Student: The target is a CHC2 zinc finger protein, with this sequence: MKADFELVKQKIRIEDIANYLLGEDVRGMYKFPQERTASIKIYSKTQSFFDYGRGTGGDAICLWAYIRQVDAWTALNEIKALYGFTDKPNKVNIRQKIRQQEQDRQAAKRAEEKRKEQWRNKVNSLKAELTIYENLLASEHIPPLSWVWCECKNQKQIVEYRLDWLCGICD

The starting minibinder is: NKEALKKLEEDAQKLFKKIKDKKAFKKGVKLIKKYYEKEYGIDFSDYIVVIRKNKKTGTYGAYLYKKEN

The predicted pose of the binder on its target:
């Protein structure tokens, strides 16, 4: 049961609880039900609330308990029911969870491979562009200080900076 | 202008024949074209640049064709 409190606090955003129970805020403050004045402030950084009208605060579970006027255990169970948390899966649910974990692992692996490929393609494209400018600057066709020579020098510096950034040399 | 077109195409091949990135190759050709326009006063405004890949070698070529309109 203590682990369920920690699990819910890690999985749930207090803003979502506040919006579900109280509706939308009024300029960053929420109203307690049936009250005229918005006095409940949500603190996203600490995942906490404070009701300045009553001097009461706490985490998302405390907010649920406070608004619903129930104890912490009842609030926990109501939140678990809302978010579809199940206490005890049967053997079929365990197999489904294992299969889902395998699918998630494979999706993460494909996403990482795609990110690595995109990075490699970007680096290779910048290297090709750098070679273009180096070939032009080494050519006798483009005299020093001409407009095109100066443009090549400028673009070469930009590409060198981008390559240093992508390869972790420039900080 | 016909000779300048041929010279531009030859320069692009000579300078960029090892470049296998189409976008980079096109940037190089654009710079050479601007060089001829600015430094020699050659008018290429009636021409488009077509970039083609030789699938056997993987190299690119640049070709200038007169605009239809």
């Amino acid at each position: 049961m203590k682990a369920d409190f920690e699990l819910v606090k890690q999985k749930i955003r207090i803003e979502d609880i506040a919006n579900y129970l109280l509706g939308e805020d009024v300029r960053g403050m929420y109203k307690f039900p049936q009250e005229r004045t918005a006095s409940i402030k949500i603190y996203s950084k600490t995942q906490s609330f404070f009701d300045y009208g009553r001097g009461t605060g706490g985490d998302a579970i405390c907010l649920w308990a406070y608004i619903r006027q129930v104890d912490a255990w009842t609030a926990l169970n109501e939140i678990k029911a809302l978010y579809g948390f199940t206490d005890k899966p049967n053997k079929v649910n365990i197999r489904q969870k294992i299969r889902q974990q395998e699918q998630d692992r494979q999706a993460a692996k494909r996403a990482e491979e795609k990110r690595k490929e995109q990075w490699r393609n970007k680096v290779n494209s910048l290297k090709a562009e750098l070679t273009i400018y180096e070939n032009l600057l080494a050519s006798e066709h483009i005299p020093p200080l001409s407009w095109v020579w100066c443009e090549c020098k400028n673009q070469k510096q930009i590409v060198e900076y981008r390559l240093d950034w992508l390869c972790g040399i420039c900080d | 202008n016909k000779e300048a077109l041929k010279k531009l195409e030859e320069d692009a091949q000579k300078l960029f024949k090892k470049i296998k990135d189409k976008k980079a190759f096109k940037k190089g050709v654009k710079l050479i074209k601007k060089y001829y326009e600015k430094e020699y006063g050659i008018d290429f405004s009636d021409y488009i640049v077509v970039i083609r890949k030789n699938k056997k070698t993987g190299t690119y070529g640049a070709y200038l064709y007169k605009k239809e309109n």

Tutor: Every structure and outcome here is predicted, and none comes from a binding measurement.

Student: Should F16Y+L31V+Y35I go into the next round of design?

Tutor: No, it is predicted to undermine binding badly. In the starting binder's first helix, Phe16 rests against target Ile132 and Leu136. In its second, Leu31 meets target Tyr133 and Leu136, while Tyr35 hydrogen-bonds to the target's His141 backbone and covers His141, Ile142, Pro143 and Val148. The variant has no reliable placement. An added hydroxyl and two shorter, branched side chains may disturb this greasy contact, but I can't separate their effects.

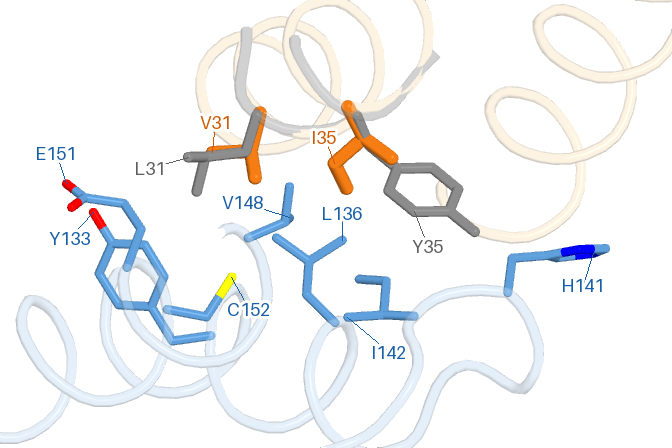
Y35I and L31V near target Tyr133, Leu136, His141 and Val148, with old side chains gray, new ones orange and target residues blue. Each close-up shows one of several predicted models, with close polar atoms joined by dashes; only those that persist from model to model count as bonds in the text.

Student: Is D11E+A24V bad news for binding?

Tutor: Yes, predicted binding suffers, so the starting design remains the incumbent. Binder Asp11 only grazes target His141, whereas Ala24, early in the second helix, sits against target Ala128 and Glu129. The variant's position is uncertain. Valine may be too bulky for that close approach, though the longer acid at 11 could contribute.

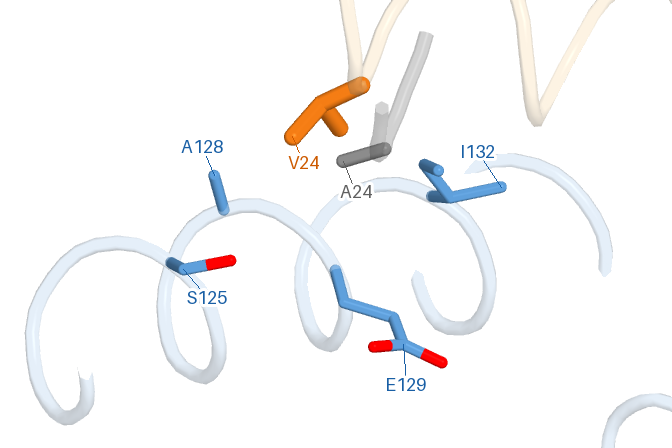
A24V beside target Ser125, Ala128, Glu129 and Ile132.

Student: What's the verdict on F16Q+Y35E+E39D?

Tutor: Unfavorable: far weaker predicted binding, with no trustworthy docking. Binder Phe16 and Tyr35 give way to polar side chains, and Glu39, which brushes target Ser146 and Trp147, is shortened. Putting an amide and a charge against hydrophobic surface is plausibly costly.

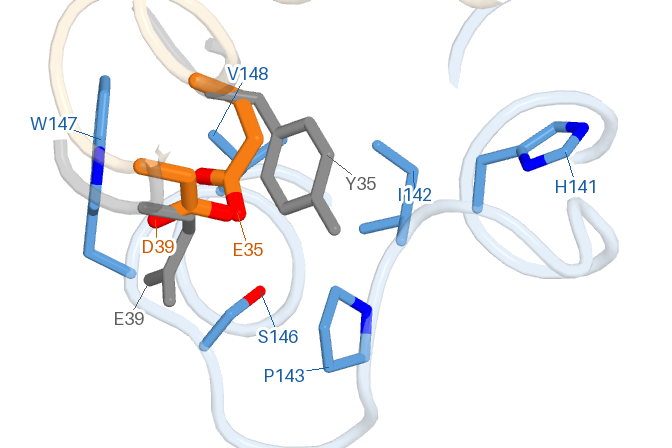
Y35E and E39D near target His141, Pro143, Ser146 and Trp147.

Student: Tell me whether L15I+D21R+K27H is favorable or unfavorable.

Tutor: Strongly unfavorable in the model, which finds no convincing complex. In the incumbent, Leu15 makes a backbone hydrogen bond with target Asn135, Asp21 in the loop between the helices hydrogen-bonds to target Ser125, and Lys27 forms a salt bridge with target Glu129. Arginine reverses the charge at 21 and histidine is shorter and mostly neutral, so two polar anchors may go together.

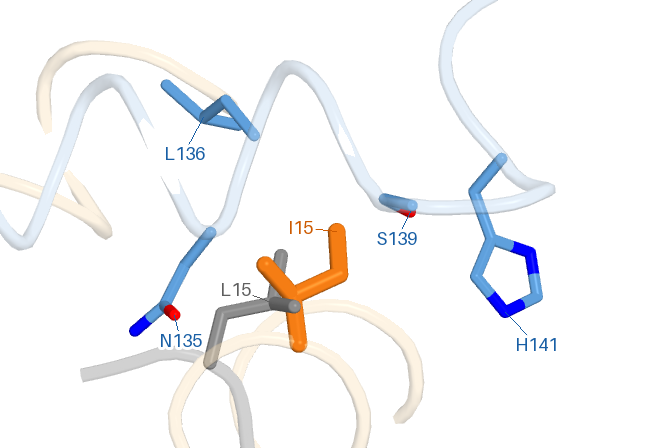
L15I near target Asn135, Leu136, Ser139 and His141.

Student: Is I32L+I42V worth carrying forward?

Tutor: Yes, it is expected to boost binding, and it becomes the incumbent. Binder Ile32, in the second helix, hardly reaches target Leu136, but Leu32 settles against it. Leucine branches farther from the backbone and suits helices, which may improve the fit. Loop position 42 has no lasting target contact either way, though an indirect contribution is possible.

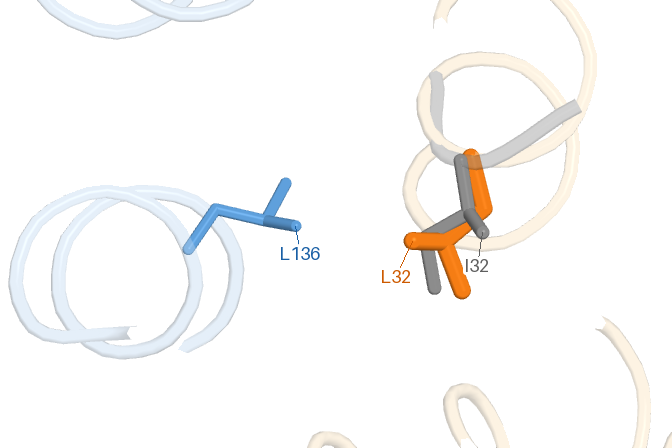
I32L beside target Leu136.

Student: Honestly, does N1S+Y35S+K38E hurt binding?

Tutor: No, predicted binding rises, and this is the new incumbent. Binder Ser35 keeps the hydrogen bond to the target's His141 backbone and the contact with Val148, giving up the tyrosine's other packing. Glu38 only skims target Trp147, where Lys38 lay against it, and position 1 stays out of contact. Meanwhile binder Asp11 and Leu32 gain target His141, and Leu31 gains Val148. Perhaps a smaller residue at 35 lets its neighbors move in.

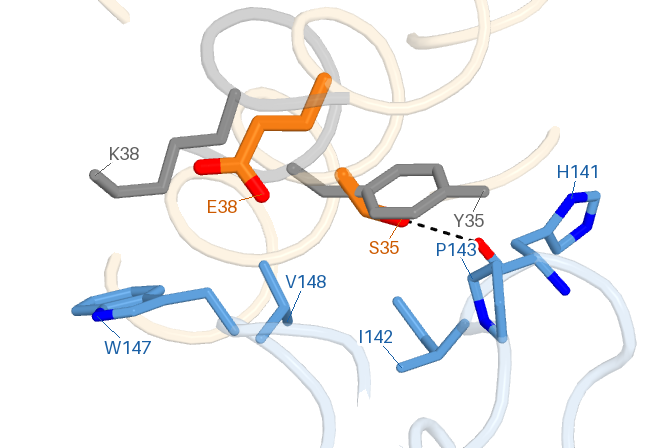
Y35S and K38E near target His141, Pro143, Trp147 and Val148.

Student: How does K2E+A12L fare?

Tutor: Very poorly: predicted binding is much weaker, and the variant lacks a dependable placement. Neither Lys2 nor Ala12, both in the binder's first helix, touches the target consistently in the incumbent, so the contacts don't explain this.

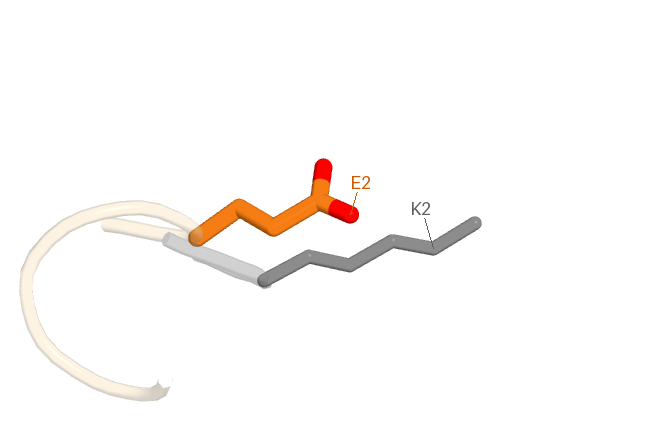
K2E, with the variant laid onto the earlier design's pose and no target residue close enough to draw.

Student: Is K2E+I48E favorable or unfavorable?

Tutor: Highly unfavorable, by prediction. Both positions stay clear of the interface, yet binder Lys27 loses its packing against target Glu129. Ile48 lies in the binder's first strand, where a charge might destabilize the fold. K2E is also common to both of these setbacks, though never tried alone.

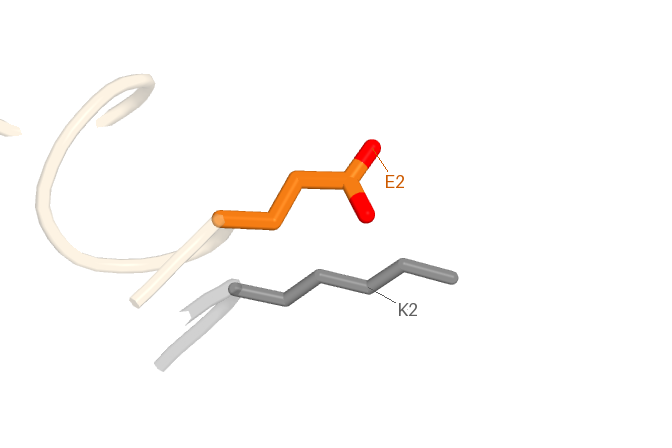
K2E, with no target residue near enough to show.

Student: Should K27R+L32K+K34L go into the next round?

Tutor: No, it is predicted to weaken binding severely, leaving no credible complex. Arginine could in principle keep binder Lys27's salt bridge with target Glu129. But Lys32 brings a charge where leucine meets target Leu136 and His141, and Leu34 replaces a long chain lying along target Trp147 and Val148. I suspect the charge at 32, without proof.

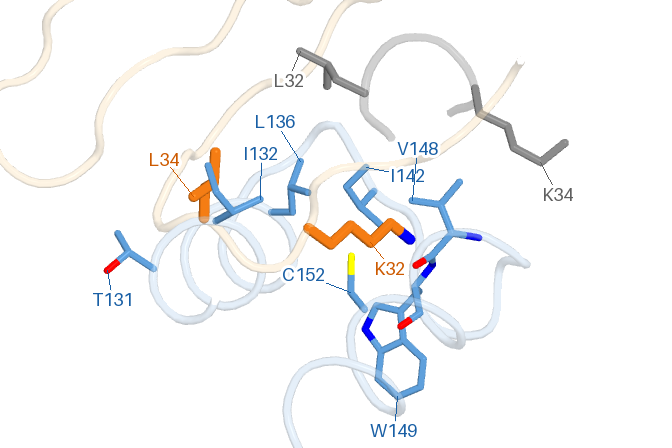
L32K and K34L, laid onto the earlier design's pose, near target Leu136, Ile142 and Val148.

Student: Is A24I+L31Y bad news?

Tutor: Yes, modelled binding suffers greatly, and the binder's position becomes unclear. Its Ala24 sits against target Ala128, and its Leu31 fits among target Tyr133, Leu136 and Val148. Both replacements add bulk where space may be scarce. Like valine earlier, isoleucine at 24 comes with a loss.

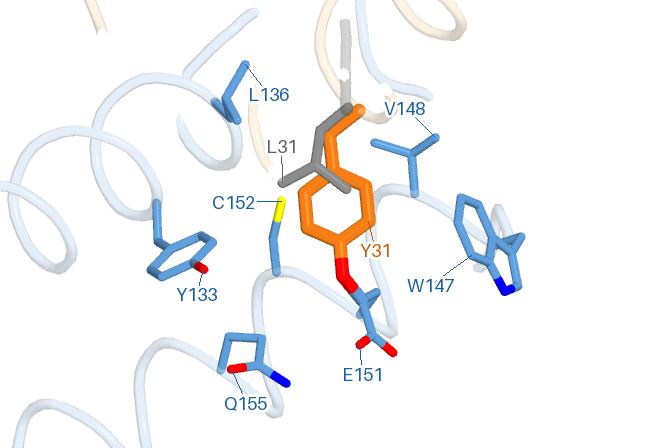
L31Y among target Tyr133, Leu136, Trp147 and Val148.

Student: What's the verdict on D11S+K27Y?

Tutor: Unfavorable: much weaker computed binding. Binder Tyr27 lies against target Ile132, Tyr133 and Leu136, but the salt bridge with Glu129 is gone. Binder Ser11 and Leu32 both lose target His141, and Ala24 shifts from target Ala128 to Ile132. The new hydrophobic contact apparently fails to repay these losses.

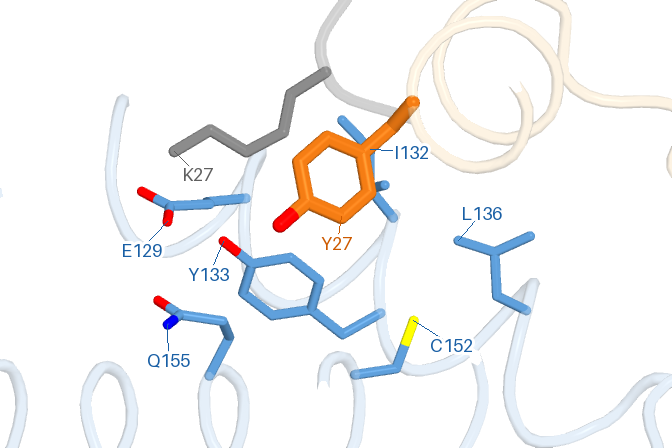
K27Y near target Glu129, Ile132, Tyr133 and Leu136.

Student: Which way does G28Y+E39I push binding?

Tutor: Sharply down in the prediction, with no reliable docking. Binder Gly28 faces target Ile132 and Leu136, just grazing them, so a tyrosine ring there could wedge the proteins apart. Isoleucine also replaces the binder's Glu39, which leans on target Pro143, and may share the blame.

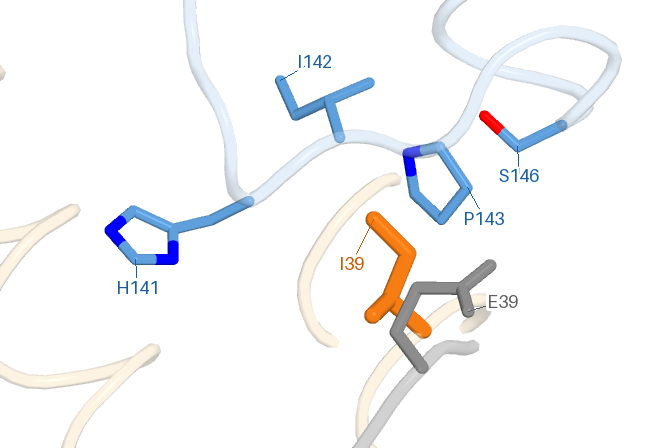
E39I near target His141, Ile142, Pro143 and Ser146.

Student: Should we adopt L32I+S35Y+E38K?

Tutor: No, it is expected to undermine binding considerably. These are the starting residues again. Binder Tyr35 recovers its broad packing and Lys38 regains target Trp147, but Ile32 scarcely reaches target Leu136. Binder Leu31 and Lys34 lose target Val148, and Glu39 loses Pro143. Better contact at two positions seems to cost their neighbors more.

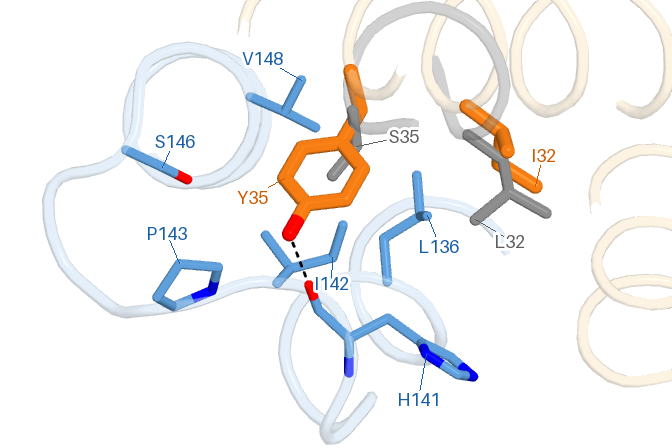
S35Y and L32I near target Leu136, His141, Pro143 and Val148.

Student: Does E38S+E39N spell trouble?

Tutor: No, predicted binding is about the same, so the incumbent stays. Binder Ser38 gives up a marginal touch on target Trp147. Asn39 keeps target Pro143 and adds a hydrogen bond to the His141 backbone, while binder Asp11 also bonds to that histidine. This end of the helix seems tolerant of small polar residues, and extra hydrogen bonds need not bring a gain.

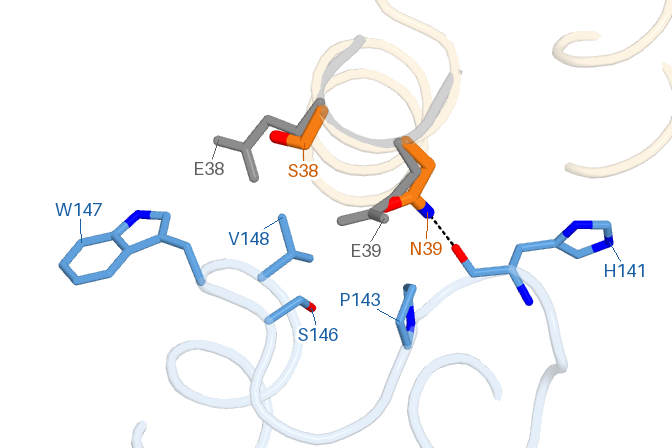
E39N and E38S near target His141, Pro143 and Trp147.

Student: And the verdict on A12L+E39D?

Tutor: Favorable: stronger predicted binding, making this the incumbent. Binder Leu12 has no persistent target contact, and Asp39 rests on target Pro143 as glutamate did. The changes lie elsewhere: binder Lys7 reaches target His141, Asp11 hydrogen-bonds to it, and Leu15 settles against target Asn135. Binder Leu32 loses His141, and Ser35 loses its bond to that residue's backbone. Leu12 may reposition the first helix from within. Both replacements appeared in earlier losing combinations, so a combination's loss doesn't condemn each member.

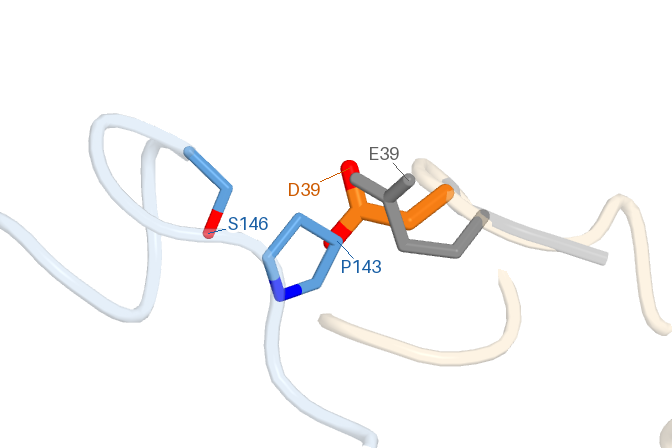
E39D beside target Pro143 and Ser146.

Student: Is S35Y+E38K favorable or unfavorable on this incumbent?

Tutor: Unfavorable, the model says. Binder Tyr35 bonds to the target's His141 backbone and covers His141, Ile142 and Val148, while Lys38 returns to target Trp147. However, binder Phe16 and Leu32 both lose target Leu136, and Lys27 loses Tyr133. With leucine kept at 32 this time, the pair itself accounts for the loss, perhaps by propping the binder away from the central hydrophobic patch.

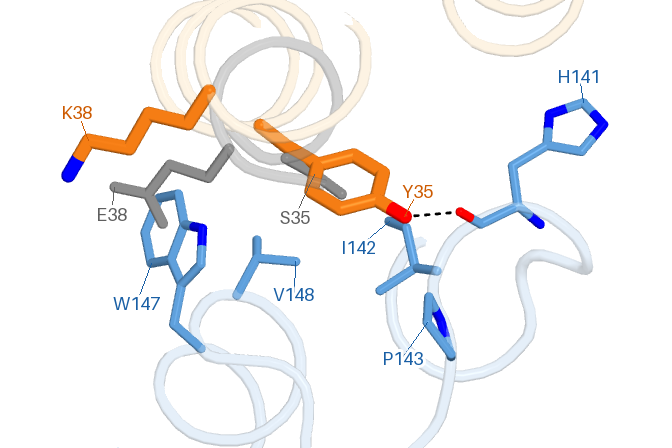
S35Y and E38K near target His141, Ile142, Trp147 and Val148.

Student: Does D21E+E38N belong in the next round?

Tutor: No, predicted binding falls steeply, and no placement is convincing. Binder Asp21 hydrogen-bonds to target Ser125 and nestles against Ala128. Glutamate keeps the charge but may overshoot that geometry. Since binder position 38 only brushes target Trp147 and accepted serine earlier, position 21 is the likelier cause.

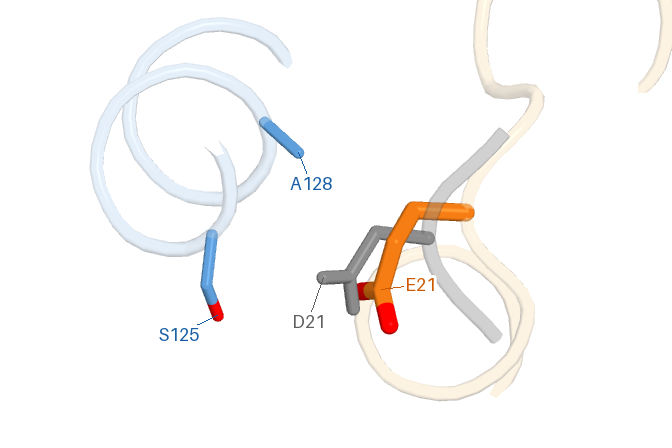
D21E beside target Ser125 and Ala128.

Student: Is D21Y+L32W bad news for binding?

Tutor: Yes, expected binding suffers heavily, again without a dependable complex. A large ring replaces binder Asp21 at target Ser125, and another replaces Leu32 against target Leu136. Either could crowd its site.

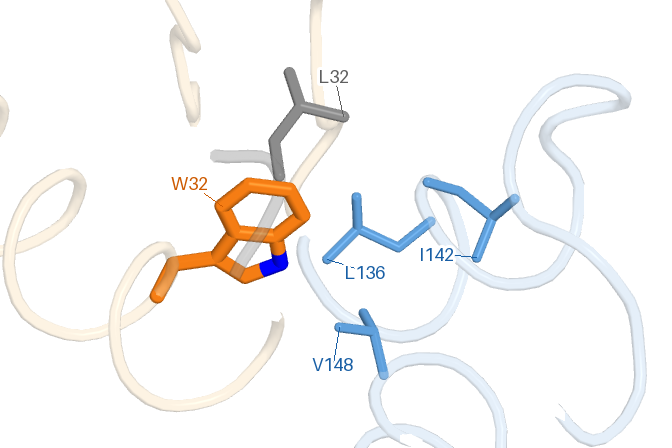
L32W, laid onto the earlier design's pose, near target Leu136, Ile142 and Val148.

Student: Which design comes out best overall?

Tutor: The one carrying I32L+I42V, N1S+Y35S+K38E and A12L+E39D. It is predicted to bind far better than the start, with a confidently modelled interface. Its sequence is: SKEALKKLEEDLQKLFKKIKDKKAFKKGVKLLKKSYEEDYGVDFSDYIVVIRKNKKTGTYGAYLYKKEN

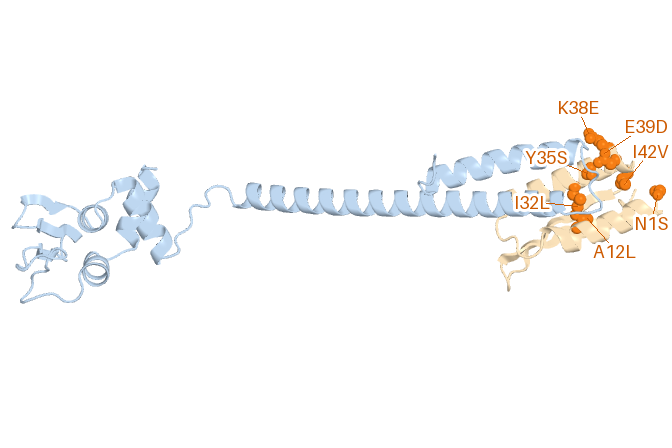
The final complex, with the target pale blue, the binder pale orange and side chains that differ from the start as orange spheres.

Student: So what does this target want from a binder?

Tutor: The predictions favor close hydrophobic packing on the target's Ile132, Tyr133 and Leu136, supplied by binder Phe16, Ile19, Leu31 and Leu32, with small residues at 24 and 28. Alongside it they favor a short aspartate at 21 for target Ser125 and a lysine at 27 for target Glu129, while Leu15 holds target Asn135.

At the other end, target His141 is met by binder Lys7 and by hydrogen bonds from Asp11, Tyr36 and Tyr40. Binder Lys34 lies along target Trp147 and Val148, and Asp39 rests on Pro143. Serine at 35 with glutamate at 38 is favored over tyrosine with lysine.

The predictions argue against extra bulk at 21, 24, 28, 31 or 32, polar or charged residues in the hydrophobic patch, and giving up the salt bridge. Even distant replacements such as K2E and I48E deserve caution. Because every step combines replacements, these preferences for individual positions remain inferences.